RimP is a bacterial ribosome maturation factor, and the version targeted here, possibly a single domain of it, comes from Bacteroidota. The site spans a glycine-rich loop, the neighboring strands, one face of a helix and the tail of the chain.

Target sequence: MIDTEKVKELTDAAIKEQGAFLVEFSIGSDSRIKVLADHPEGITLEKLTAISRGIEHNLDREEADFALEVSSPGIGHPFVVEEQYAMNVGRLVKVTLQDGTVHEGDLAAYDGDSLTLTWKERVPKEVGKGKRTVVREEKIELERIKETRLEIRF

Starting minibinder, 91 residues: QDDYEGFELKLEPVPYTPEELEKYDNGEEDLKKLEKTFKNKKLLRVVRRVVKKGKEQGLKLKSVSPVSDDVVEIYFEFNGQLSRLTVRELQ

On RimP, the loop runs from S72 to H77, with the acidic D38 nearby. The helix presents L45, L48 and T49, and the tail ends in I152, R153 and F154. Every structure and binding effect described here is computed, not measured. Each round mutates the parent, the best design so far, and from here on residues belong to the binder unless marked as the target's.

Round 1 makes P15→A and Q81→D. P15, in a loop, grazes RimP's S71 and S72, while Q81, on strand 4, hydrogen-bonds to RimP's D38. Swapping in the pair is predicted to leave a weaker binder. D81 finds a hydrogen bond to the target's S72 but sets its negative charge beside the target's D38, so repulsion is a likely cost. Y16 also loses its backbone bond to RimP's S72.

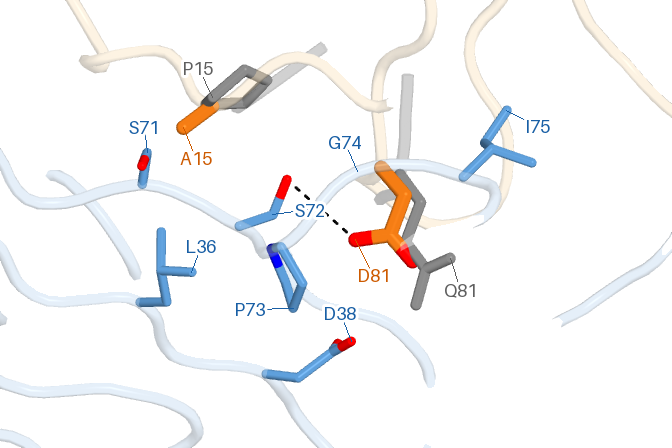
Q81→D and P15→A near RimP's L36, D38 and S72, with old side chains gray, new ones orange and target residues blue. Each close-up shows one of several predicted models, with close polar atoms joined by dashes; the text counts only contacts that most of the models share.

Round 2 tries E12→W and T17→V. E12, on strand 1, only brushes RimP's I75, and the loop residue T17 rests against RimP's E69 and S71. The modelled interface is plausibly less stable afterward. Neither new side chain keeps a lasting contact, and letting go of the target at position 17 may be the greater loss.

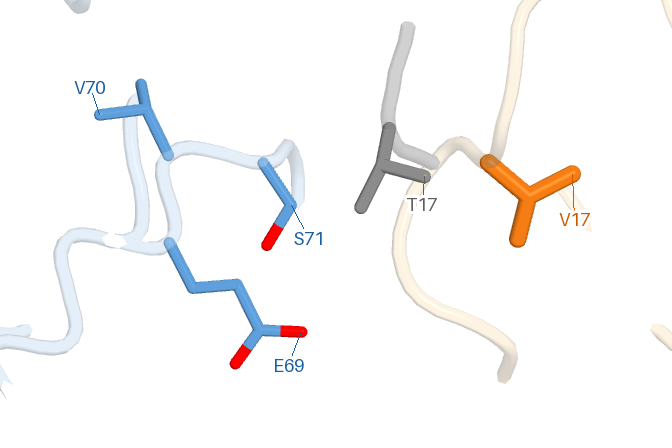
T17→V beside RimP's E69, V70 and S71.

Round 3 combines Y16→N, T17→S, G54→I and L82→V. Y16, next to T17 in the loop, pairs its backbone with RimP's S72, and L82 on strand 4 does the same with RimP's I75. G54, in helix 2, hardly reaches the target's F154. This variant's predicted affinity is far lower than the parent's. Both backbone bonds survive and I54 meets the target's F154, but S17 slips off the target's E69. That slip, or strain from replacing glycine, may contribute, though the contacts don't explain so large a drop.

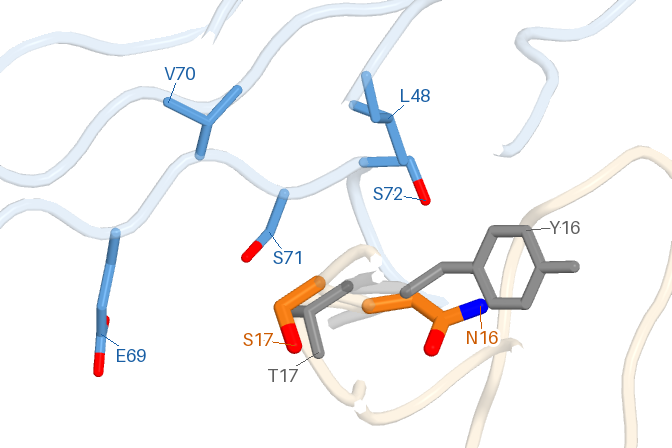
Y16→N and T17→S near RimP's L48, E69, S71 and S72.

Round 4 brings V14→I, P15→M and P18→I in the loop, and Q57→N in helix 2. V14 and P15 skim the target, P18 sits on RimP's L45 and L48, and Q57 hydrogen-bonds to the backbone of RimP's R153. The computed consequence for complex formation is a loss. M15 reaches the target's L36, I18 lies against its L45 and T49, and N57 keeps the hydrogen bond. However, Y16 loses its backbone bond and T17 leaves RimP's S71, suggesting that the remodelled loop seats less well.

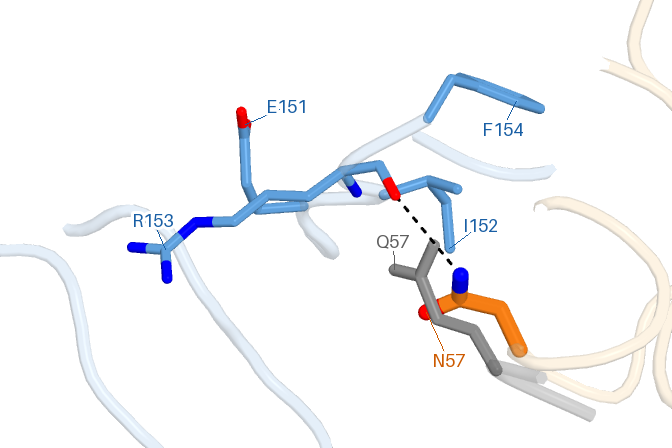
Q57→N alongside RimP's E151 through F154.

Round 5 pairs L21→A with Q81→N. The loop residue L21 touches RimP's L45, while Q81 bonds to the target's D38 and lies across its P73, G74 and I75. Applied to the parent, the pair is predicted to favor binding, and this design becomes the new parent. A21 still reaches the target's L45, now joined by Y16, and L9 meets the target's F154. N81 keeps the bond to RimP's D38 and adds one to the backbone of its G74. A shorter neutral amide probably fits this spot better, although neither mutation is tested alone.

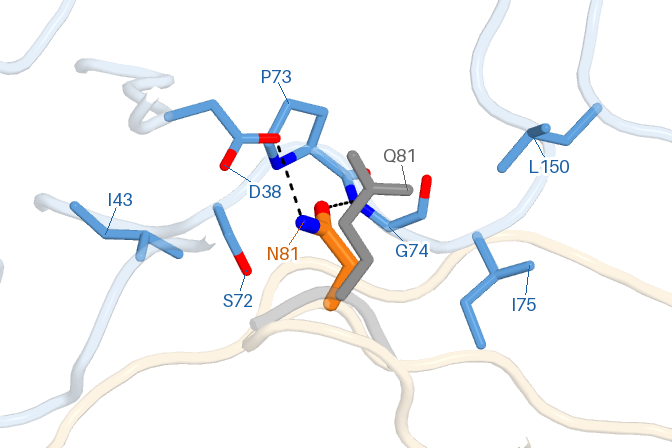
Q81→N among RimP's D38, P73, G74 and I75.

Round 6 makes G54→L and F76→L. G54 is at the fringe of RimP's F154, and F76, on strand 3, presses against that ring. These swaps are expected to leave a weaker binder. L54 now contacts the ring, but L76 and V50 do not. The added leucine seems a poor substitute for the original aromatic packing.

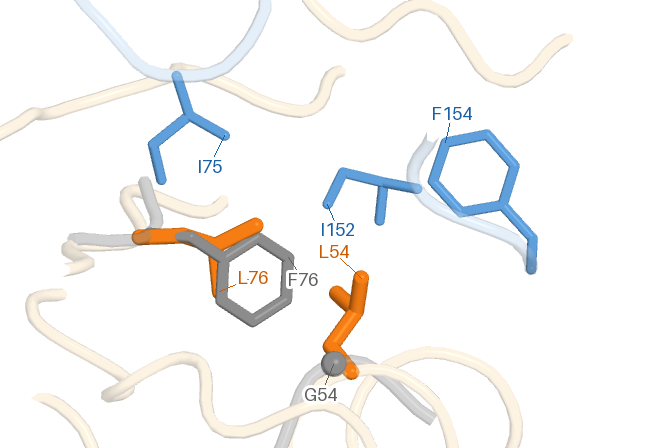
G54→L and F76→L near RimP's I75, I152 and F154.

Round 7 tests two loop mutations, L59→H and G80→L. L59 leans on RimP's I152, and the backbone of G80 bonds to RimP's S72. The resulting interface is plausibly less stable in the model. H59 adds a hydrogen bond to the target's R91, and L80 reaches its I43, T44 and L48. Meanwhile RimP's F154 loses contact with L11 and a hydrogen bond from Y4, so the local gains may shift the binder's overall fit.

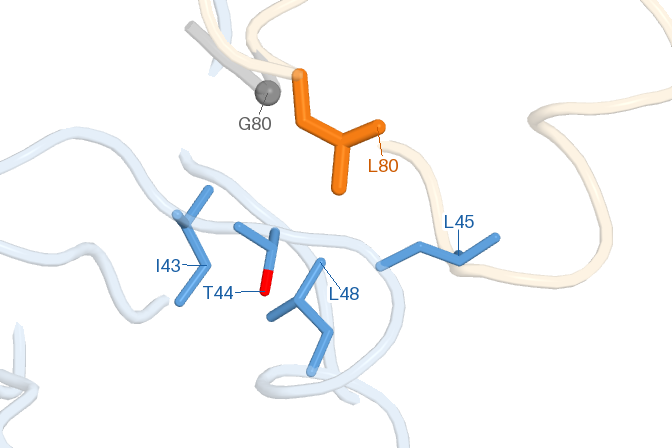
G80→L beside RimP's I43, T44, L45 and L48.

Round 8 introduces P15→R and F78→Y. P15 lightly touches RimP's S71 through P73, and F78, on strand 3, lies against RimP's I75 and R91. Predicted affinity seems about the same as the parent's. Y78 adds a hydrogen bond to the target's R91, while R15 reaches the target's L36 but nears its positively charged K34. Gain and repulsion may cancel, and the parent stays.

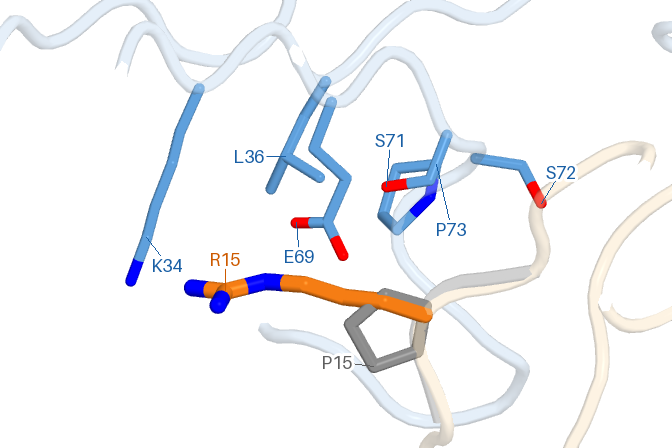
P15→R near RimP's K34, L36 and E69.

Round 9 combines F78→Y with L59→I. In the parent, F78 contacts RimP's I75 and R91, and L59 contacts RimP's I152. For complex formation, the prediction is a loss. Both replacements keep those partners, but Y78 makes no hydrogen bond this time, and Y4 loses its bond to RimP's F154. These small changes offer only a partial explanation.

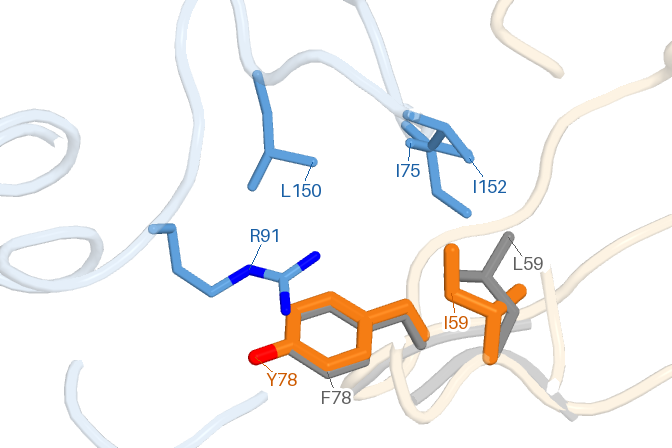
F78→Y and L59→I near RimP's I75, R91 and I152.

Round 10 makes N81→H and L82→R on strand 4. N81 bonds to RimP's D38 and G74, and L82 pairs backbones with RimP's I75. Together the mutations are computed to disfavor binding. All those bonds persist and H81 touches more of the target, while P18 replaces Y16 against RimP's L45. The larger ring or the new charge could be responsible, but the contacts don't settle it.

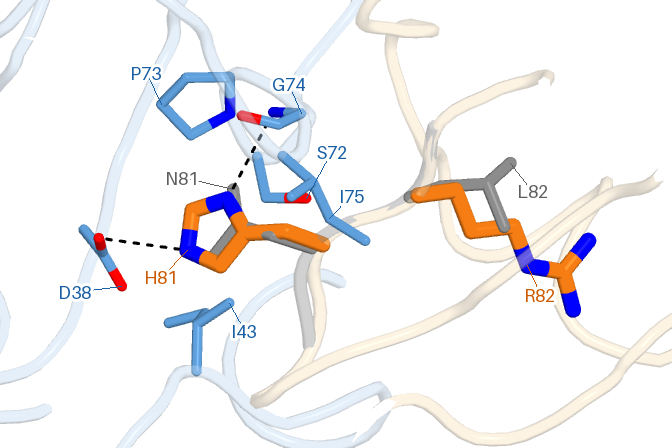
N81→H and L82→R near RimP's D38 and S72 through I75.

Round 11 tries N81→Y and L82→F, replacing the same partners of RimP's D38, G74 and I75. Swapping these in is predicted to leave a much weaker binder. Y81 still bonds to the target's D38 and reaches its L150, but the hydrogen bonds to the target's G74 and I75 are gone. Adjacent aromatic rings probably pry the strand away from the target's backbone.

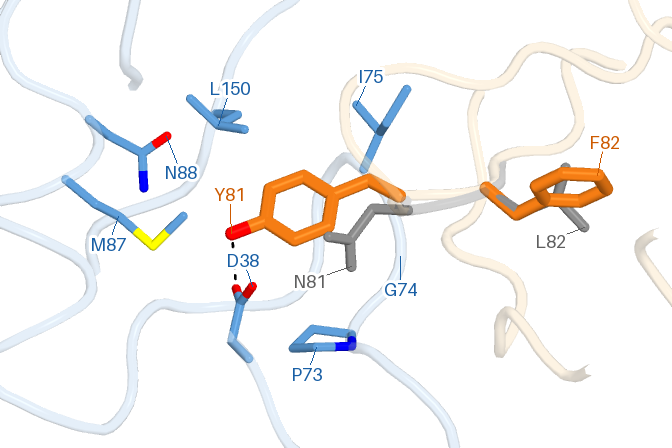
N81→Y and L82→F near RimP's D38, G74, I75 and L150.

Round 12 pairs L11→T with L82→Y. L11, on strand 1, nestles against RimP's I152 and F154, and L82 holds RimP's I75 through its backbone. The modelled interface is plausibly as stable as before, and the parent is kept. Y82 preserves the backbone bond, so a ring can be accommodated here. T11 largely withdraws from the tail, perhaps offset by new bonds from the P15 and Y16 backbones to RimP's S71.

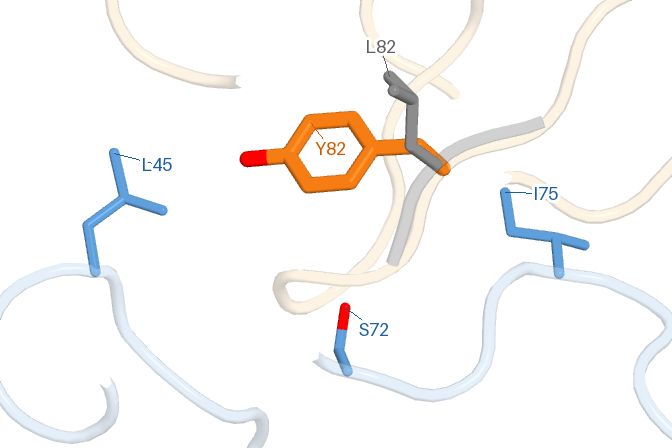
L82→Y with RimP's L45, S72 and I75.

Round 13 makes G54→E and E77→R. G54 just grazes RimP's F154, as E77 on strand 3 does RimP's I75. Computed affinity comes out far below the parent's. The new side chains scarcely engage the target, yet its F154 loses packing from L11 and F76 and the bond from Y4. A charge at position 54 may disrupt the hydrophobic pocket around that ring, though the charge reversal at 77 could also matter.

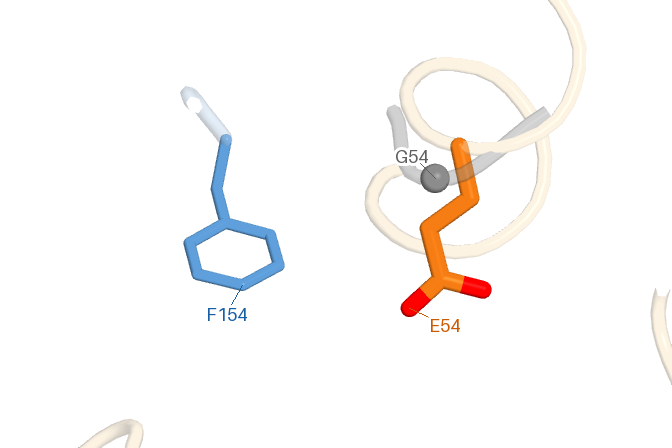
G54→E beside RimP's F154.

Round 14 tests L9→F and L82→I. L9, on strand 1, touches RimP's F154, and L82 makes its backbone bond to RimP's I75. The expected effect on complex formation is a loss. I82 keeps that bond and S83 adds another to the same residue, but F9 has no lasting hold on the target. The bigger ring may not fit where leucine did.

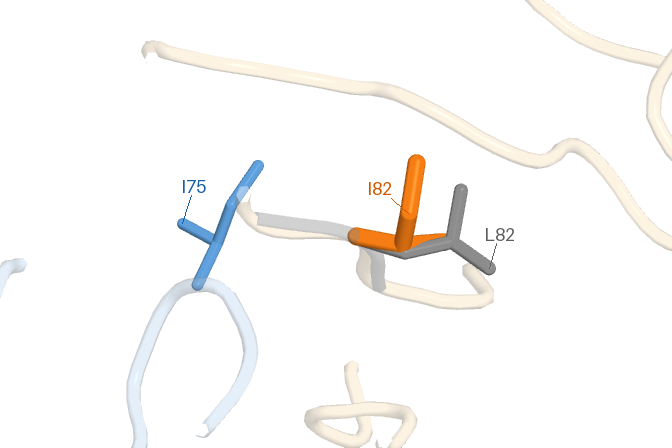
L82→I beside RimP's I75.

Round 15 combines T17→W, R48→K, V50→A and F78→L. T17 rests on RimP's E69 and S71, and F78 on RimP's I75 and R91. In helix 2, V50 touches the target's F154, while R48 has no regular partner on the target. Applied to the parent, the set is predicted to favor binding, and it is carried forward. W17 and L78 keep their predecessors' partners, K48 stays off the interface, and A50 mostly lets go. L59 and S83 gain interactions with RimP's I75, and the Y16 backbone bond moves from RimP's S72 to its S71. Tryptophan may cover the target's strand more broadly, and the smaller leucine may let its neighbors settle closer, but no single mutation can take the credit.

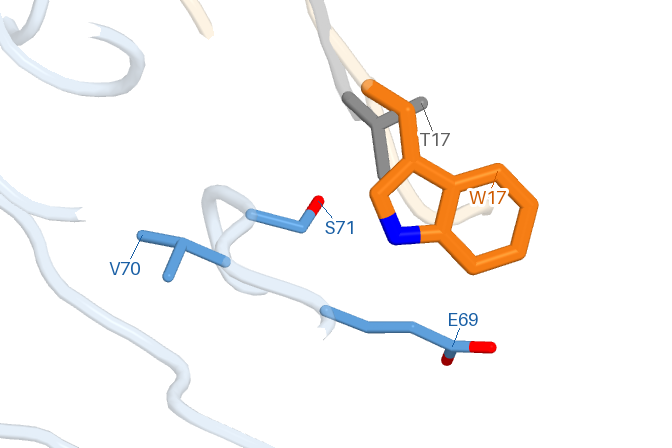
T17→W beside RimP's E69, V70 and S71.

The best design overall is this one, carrying L21→A and Q81→N from round 5 along with T17→W, R48→K, V50→A and F78→L. It is predicted to bind far better than the start, and its interface is modelled with confidence.

Final sequence: QDDYEGFELKLEPVPYWPEEAEKYDNGEEDLKKLEKTFKNKKLLRVVKRAVKKGKEQGLKLKSVSPVSDDVVEIYFELNGNLSRLTVRELQ

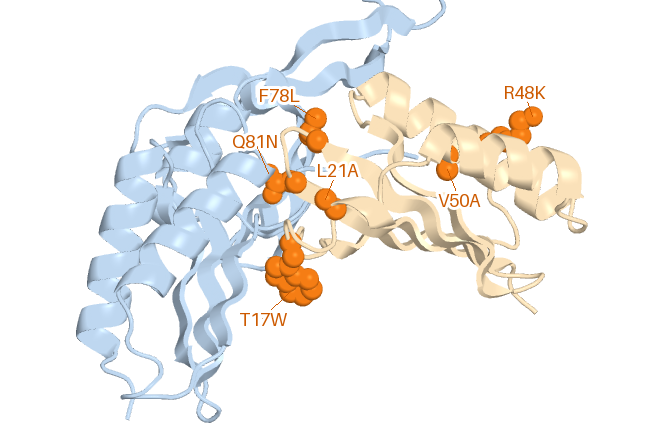
The whole final complex, with RimP pale blue, the binder pale orange and side chains that differ from the start as orange spheres.

The predictions favor a binder that follows the target's S72 to I75 closely, with backbone hydrogen bonds from G80 and L82 and a further bond from S83. At position 81 they favor a small neutral amide bridging RimP's D38 and G74. Designs with an acid or a ring there fare worse. In the binder's loop, they favor a side chain at 17 that stays on RimP's E69 and S71, as tryptophan does, with Y16 and P18 against the target's helix.

They also favor hydrophobic cover for the target's I75, I152 and F154: leucines at 59 and 78, and Y4, L9, L11, F76 and L85 around the terminal ring, joined by K53. Glycine looks safest at 54, since every design replacing it is predicted to bind worse, although each carries other mutations too. Above all, the predictions argue against like charge beside RimP's D38 and against bulk that buys new contacts at the expense of existing ones.